The target was a nucleotidyltransferase domain-containing protein from Sphingomonas solaris.

Target sequence: MLRRSPDPCAAVTFGAMCEQIKTAIAESLKSHPSVASAWGFGSFFRGEDYHDIDILVVIEATNGRLLDISRAIRTTLLRIEHTIGTSIDLIILTETEFESRPLRDMDQLVRITA

Starting binder sequence: NKKKILKDFIRIAYLIFDAPQDTFEEALKEYVKKNGLGESFFVNMVEAREKGYKKIKKFFKKFKF

The two are predicted to dock like this:
């Protein structure tokens, strides 16, 4: 799909906004020690028209605590949703599940965390 | 086989979509356990339900099967 060339100021603003969103997510996830990595995917990170921002969070195996950890992460990301005015679609995978490469977009992930 | 498991899971998600939260979580936990699904299916399905039925379909479209 061809994108209309943006105003030069708009293009810089979008790129800066994207980096600010990635930085905000990475910083917020530091309070969650179970997080091994986080990744962006989907239309937003492909630079396409989007309705939400797709985020994958990979966590270390936890003995039956995955739901509690997921809810804590979701609560953290809600604050970012309100700031940017866009819904975040969160997928949680354990490290073992991530290694099996279960998502269609596995080859197009954009790393958010170091 | 993953396709059969996914088909059964979608059917179960339909049946319990409107159940009270703790009923939904218990049924889903039992289903995940009985079918050897990863813990992430439980978590992602709970998240999808909280966002509505359309998210359940979107969730499954993101996976290879």

All structures and binding effects described here were computed, not measured.

The first mutant changed the binder by Q21→N, E39→D and K55→T. Q21 had grazed target R71, E39 had rested against target L66 and hydrogen-bonded through its backbone to target E97, and K55 had formed a salt bridge with target D89. The predicted effect was neutral, so the starting design remained the baseline. Of these contacts, only the backbone bond survived the shorter side chains, suggesting that the others were dispensable here.

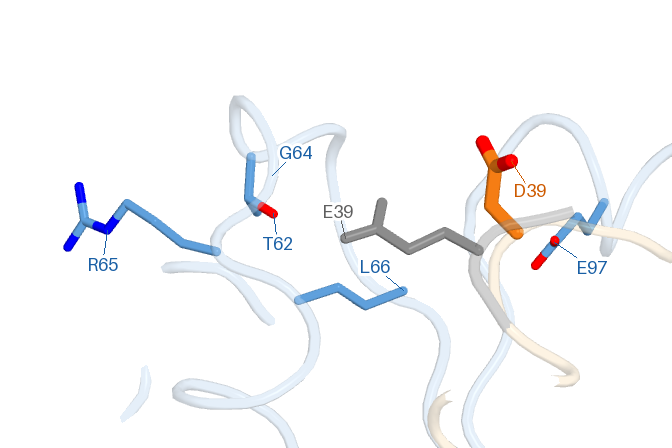
E39→D near target L66 and E97, with the old side chain gray, the new one orange and target residues blue. These views use one predicted model apiece and draw its polar contacts as dashes; some don't hold up in repeat predictions, and the text doesn't count them.

Next came N1→S, F42→I and K51→R. N1 had made no lasting contact, and F42 had brushed target L67. K51, in helix 3, had sat near target R74, bonding to the target's I88 backbone and D89. The result was a large predicted gain, and this mutant became the baseline. R51 kept the I88 bond but lost the salt bridge, I42 made no lasting contact, and binder N44 gained packing against target I92. These contacts did not explain so large an effect.

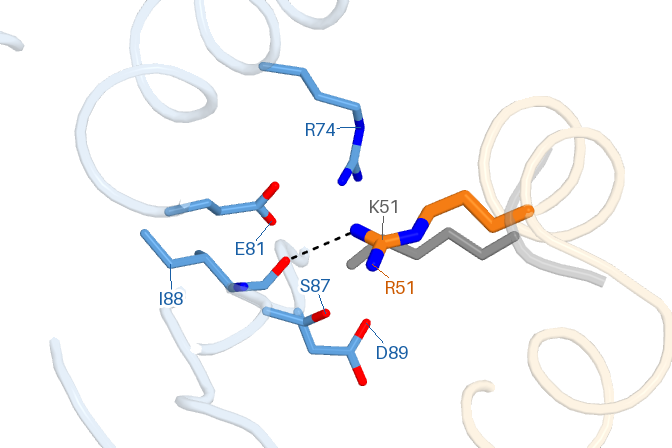
K51→R near target R74, E81, I88 and D89.

The third mutant combined binder changes F41→L, R51→F and F63→E. Binder F41 had skimmed target E97, and R51 had bonded to target I88. F63, in the tail loop, had lain against target L93, P102 and L103, its backbone bonding to R104. The combination was predicted to be very damaging. L41 lost contact, F51 traded its hydrogen bond for packing against target R74, and E63 retained only L103. Binder K62 also lost its salt bridges. A carboxylate probably suited this nonpolar patch poorly.

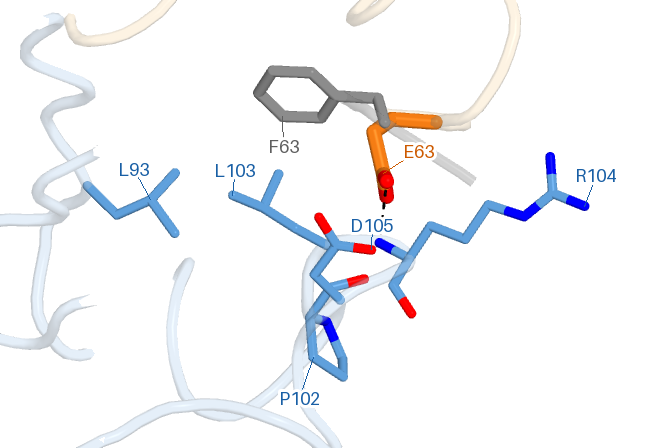
F63→E near target L93, P102 and L103.

K58→I, K62→E and F63→V altered helix 4 and the tail. K58 had paired with target D52 and D89. K62 had paired with target D54 and D89 while lying across target F41 and I91, and F63 had covered the nonpolar patch. A large predicted loss followed, and the binder could not be placed reliably. Repulsion between E62 and the target's aspartates was a plausible cause, though that change was never tested alone.

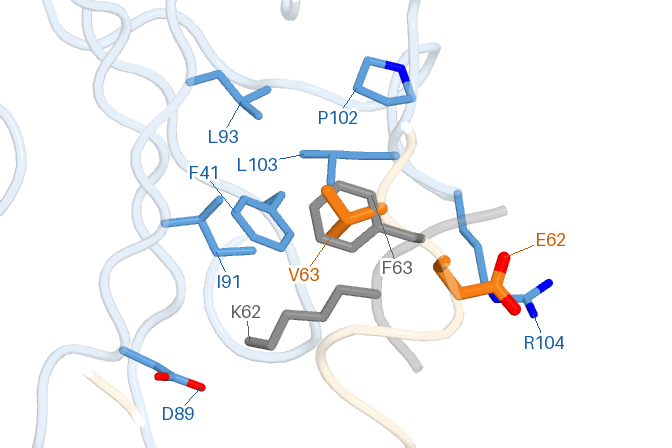
K62→E and F63→V laid onto the earlier design's pose, near target F41, D89, I91 and L103.

The fifth mutant carried N44→L and K64→L. N44, in helix 3, had nestled against target I91 and I92 and hydrogen-bonded to the I92 backbone, while K64 had run along target R101 to R104. The predicted effect was negative. L64 kept most tail contacts but lost the bond to R101, and L44 made no lasting contact. Leucine cannot reproduce an amide's hydrogen bonds, which may have mattered despite the hydrophobic neighbours.

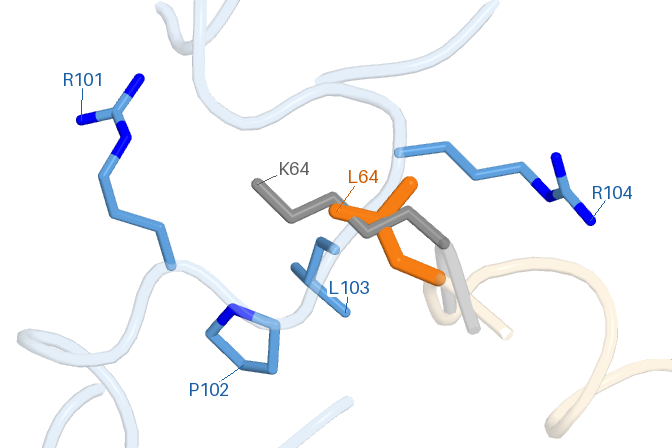
K64→L beside target R101 to R104.

Another mutant brought together Q21→E, S40→W and K61→Q. Q21 had grazed target R71, S40 had touched target L93 and hydrogen-bonded to I92 and E97, and the K61 backbone had bonded to target R104. This set was predicted to destabilize the complex greatly. E21 gained a salt bridge to R71 and Q61 kept the backbone bond. W40 pressed against L93 and E97 but gave up serine's side-chain hydrogen bonding, and binder E39 lost its bond to E97. The bulky ring probably disturbed a close polar fit.

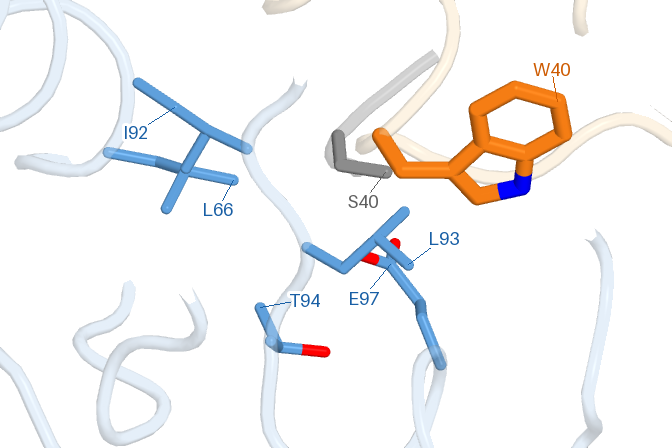
S40→W near target I92, L93 and E97.

The seventh mutant contained E25→K, E47→R and K55→P. E25 had lightly touched target L67 and R71, E47 had bonded to target S70 and paired with R74, and K55 had paired with target D52 and D89. The predicted loss was large. R47 packed against target R74 and L90, bringing like charges together, while P55 lost the salt bridges and K25 only brushed L67. Charge repulsion and a proline distorting helix 4 could both have contributed.

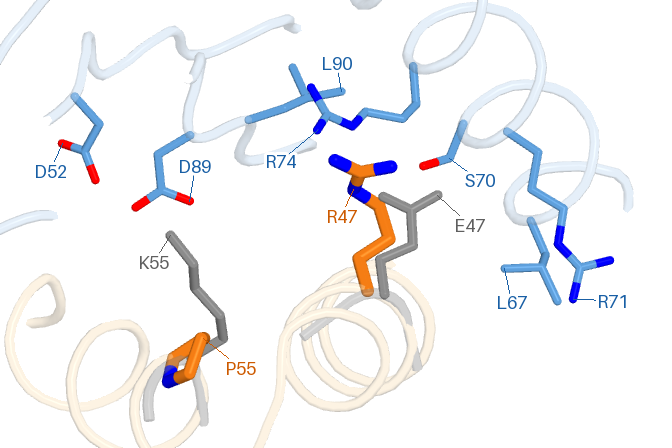
E47→R and K55→P near target D52, R74, D89 and L90.

E25→D and F63→Q followed, replacing a glutamate at the fringe of target L67 and R71 and the ring on the nonpolar patch. The predicted effect was strongly negative. D25 lost contact, Q63 only skimmed the target loop, and binder K64 no longer packed against target P102. A flexible polar amide may have been a poor match for that patch.

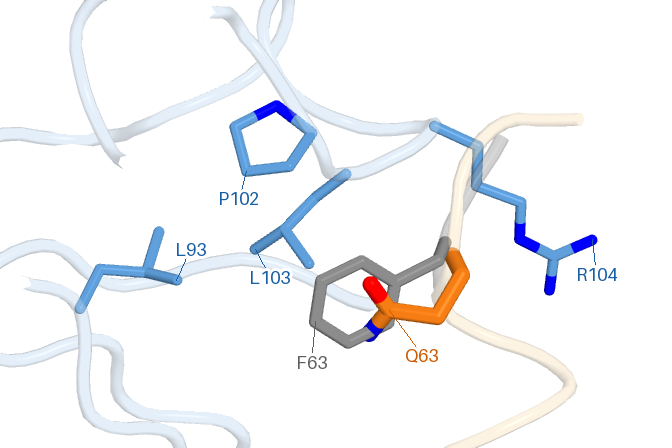
F63→Q near target L93, P102, L103 and R104.

The ninth mutant introduced E25→V, F41→Y and N44→D into the binder. E25 had brushed target L67 and R71, and F41 target E97, whereas N44 had bonded to the target's I92 backbone. The changes were predicted to be severely damaging. No dependable model of the complex emerged. Unlike asparagine, aspartate cannot donate a side-chain hydrogen bond, which offered one possible explanation.

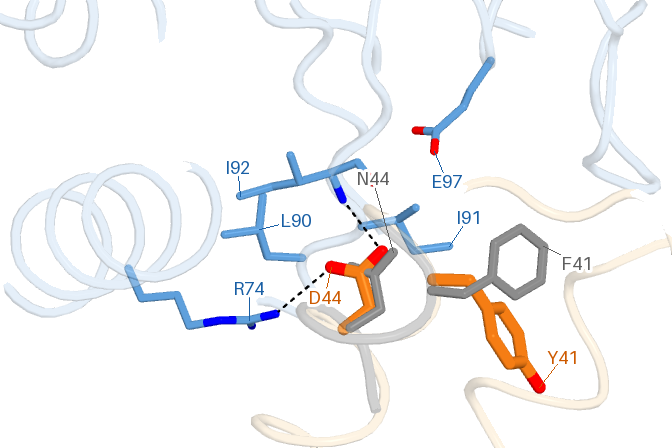
N44→D and F41→Y near target I91, I92 and E97.

E47→R then returned, alongside K61→R. E47 had engaged target S70 and R74, and the K61 backbone target R104. This pair was predicted to destabilize the complex. R61 preserved the backbone bond, but R47 again lay beside R74, and salt bridges from binder E50 to target R71 and binder K55 to target D89 disappeared. Turning attraction into repulsion at R74 was the likeliest cause.

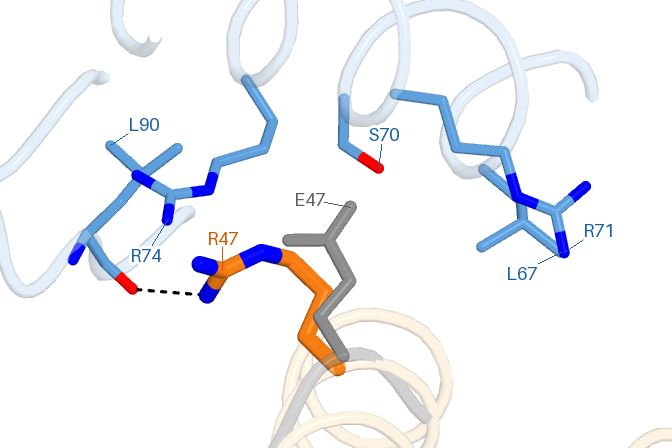
E47→R near target S70, R71, R74 and L90.

In the eleventh mutant, G38→Y replaced a loop glycine that had grazed target E97, and K58→N replaced a partner of target D52 and D89. The pair was predicted to be tolerated without clear benefit, leaving the baseline unchanged. Y38 lay against target E97 and P102 and hydrogen-bonded to S100, while N58 lost the salt bridges. The two effects may have cancelled, or both may have been small.

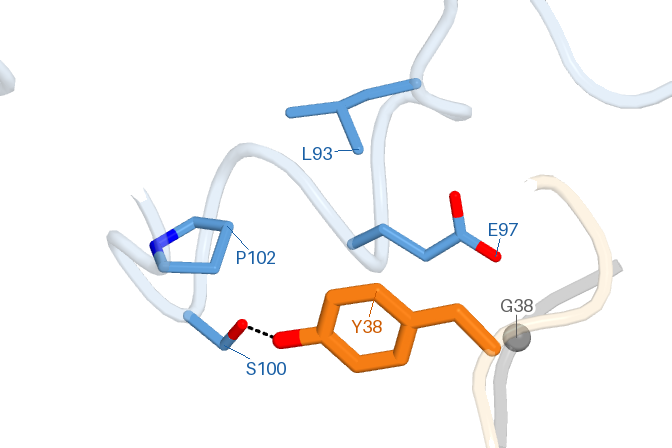
G38→Y near target E97, S100 and P102.

N44→I and K64→I revisited the residues that had bonded to the backbones of target I92 and R101, respectively. The outcome was a predicted loss. I44 made no lasting contact, while I64 kept its backbone bond to target P102 but lost the R101 bond and the packing against P102. As with leucine, missing side-chain hydrogen bonds were a likely cause, though the two positions could not be separated.

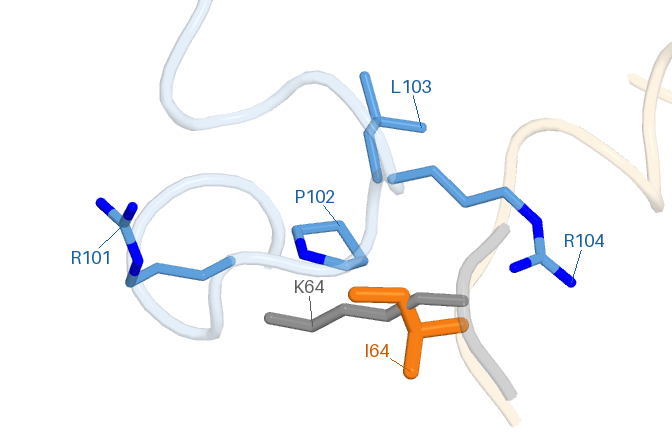
K64→I beside target R101 to R104.

The thirteenth mutant paired E25→K, at the edge of target L67 and R71, with F63→H, where the ring had covered target L93, P102 and L103. The predicted effect was negligible, and the baseline stood. H63 kept P102, L103 and the backbone bond to R104, suggesting that its flat ring could stand in for phenylalanine. K25 only grazed L67, and its tolerance here made it an unlikely cause of the seventh mutant's loss.

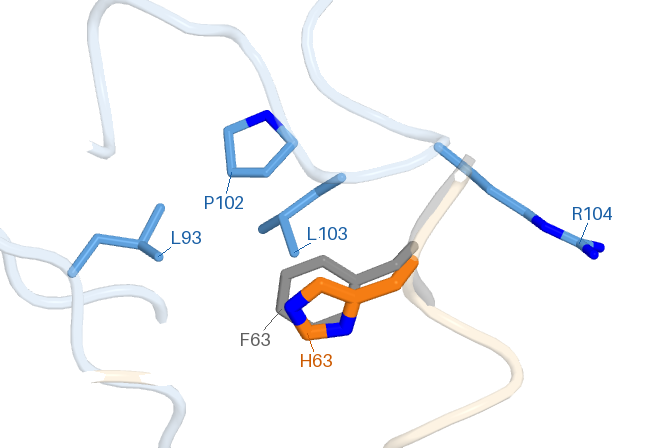
F63→H near target L93, P102, L103 and R104.

Next were E47→D and K61→R. E47 had contacted target S70 and R74, and K61 had bonded through its backbone to target R104. The pair was predicted to be advantageous, and both changes entered the baseline. D47 kept only the salt bridge to R74, and R61 kept the backbone bond. Set against the tenth mutant, which also carried R61, this favored an acid over arginine at position 47. The contacts did not explain the gain over the previous baseline.

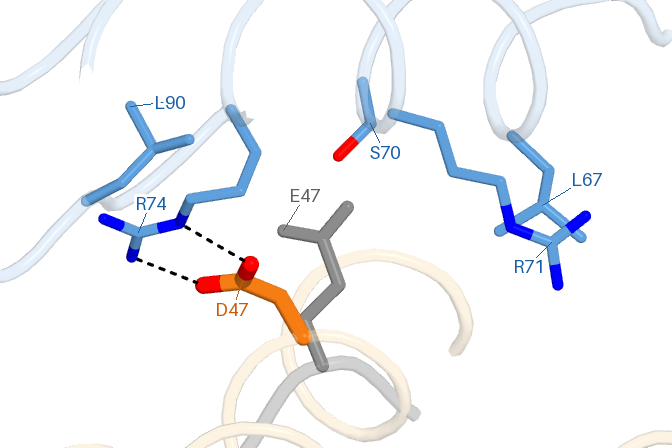
E47→D near target S70, R71 and R74.

The fifteenth mutant carried Y14→M, K29→E and F63→L. Y14 and K29, in helices 1 and 2, had made no lasting target contact, while F63 had lain against target I91, L93, P102 and L103. The changes were predicted to stabilize the complex, and all were carried forward. M14 and E29 stayed off the interface, L63 retained only the backbone bond to target R104, and binder F59 now met target I91. Extensive packing at position 63 therefore seemed unnecessary, although the source of the gain remained unclear.

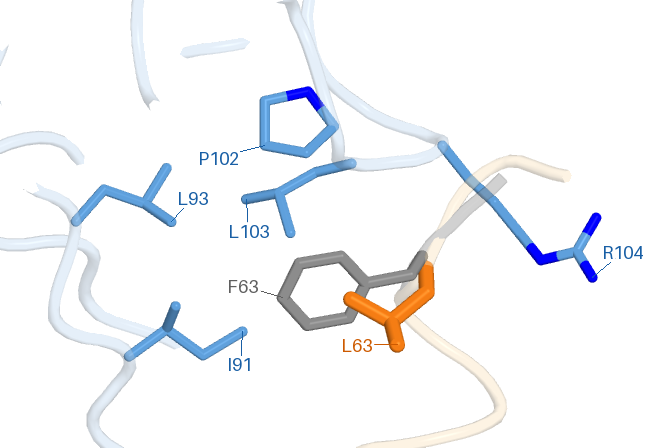
F63→L near target I91, L93, P102 and L103.

Then came Q21→F, E50→Y and L63→R. Q21 and E50 had both brushed target R71, and the L63 backbone had bonded to target R104. The predicted effect was strongly negative, and no reliable placement was found. R63 might have brought an unwelcome charge to the nonpolar patch beside R104, but the new aromatic residues could also have contributed.

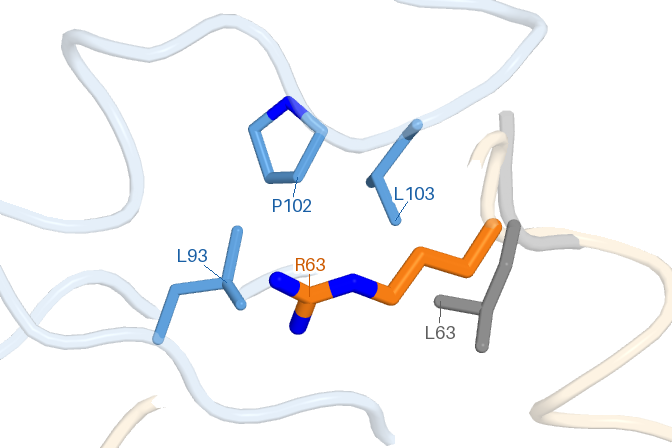
L63→R near target L93, P102 and L103.

The best design was the fifteenth mutant, a large predicted gain over the start with a confidently modelled interface. It carried N1→S, Y14→M, K29→E, F42→I, E47→D, K51→R, K61→R and F63→L.

Final binder sequence: SKKKILKDFIRIAMLIFDAPQDTFEEALEEYVKKNGLGESFIVNMVDARERGYKKIKKFFRKLKF

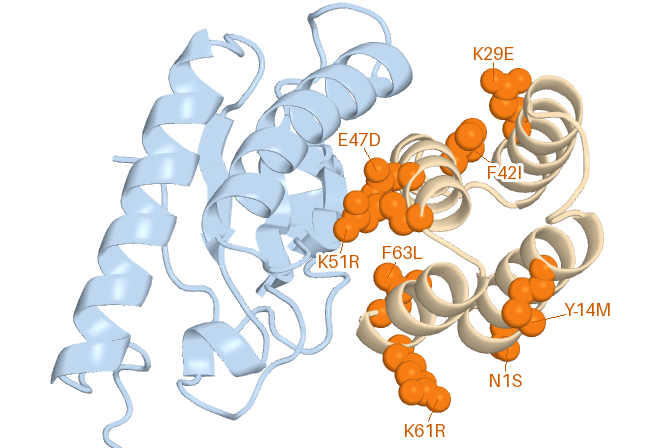
The final complex, with the target pale blue, the binder pale orange and side chains that differ from the start as orange spheres.

Overall, the predictions favored an interface carried by the binder's helix 3, helix 4 and tail, although changes always came in groups, so each preference was an inference. On helix 3, V43 and V46 covered the target's L66 and L67 patch, while a small polar S40 and the N44 amide supplied hydrogen bonds to target E97 and I92. An acid at position 47 complemented target R74, and R51 reached target E81 and S87 in the final model. On helix 4, positive side chains faced target D52, D54 and D89, with K62 appearing harder to replace than K55 or K58. Backbone bonds from binder residues 61 to 64 held the target's P102 to R104 loop, and leucine, phenylalanine or histidine suited position 63. The predictions disfavored mutants with bulk at binder position 40, loss of the amide at 44, arginine at 47, proline at 55, an acid at 62, or glutamine or a charged residue at 63.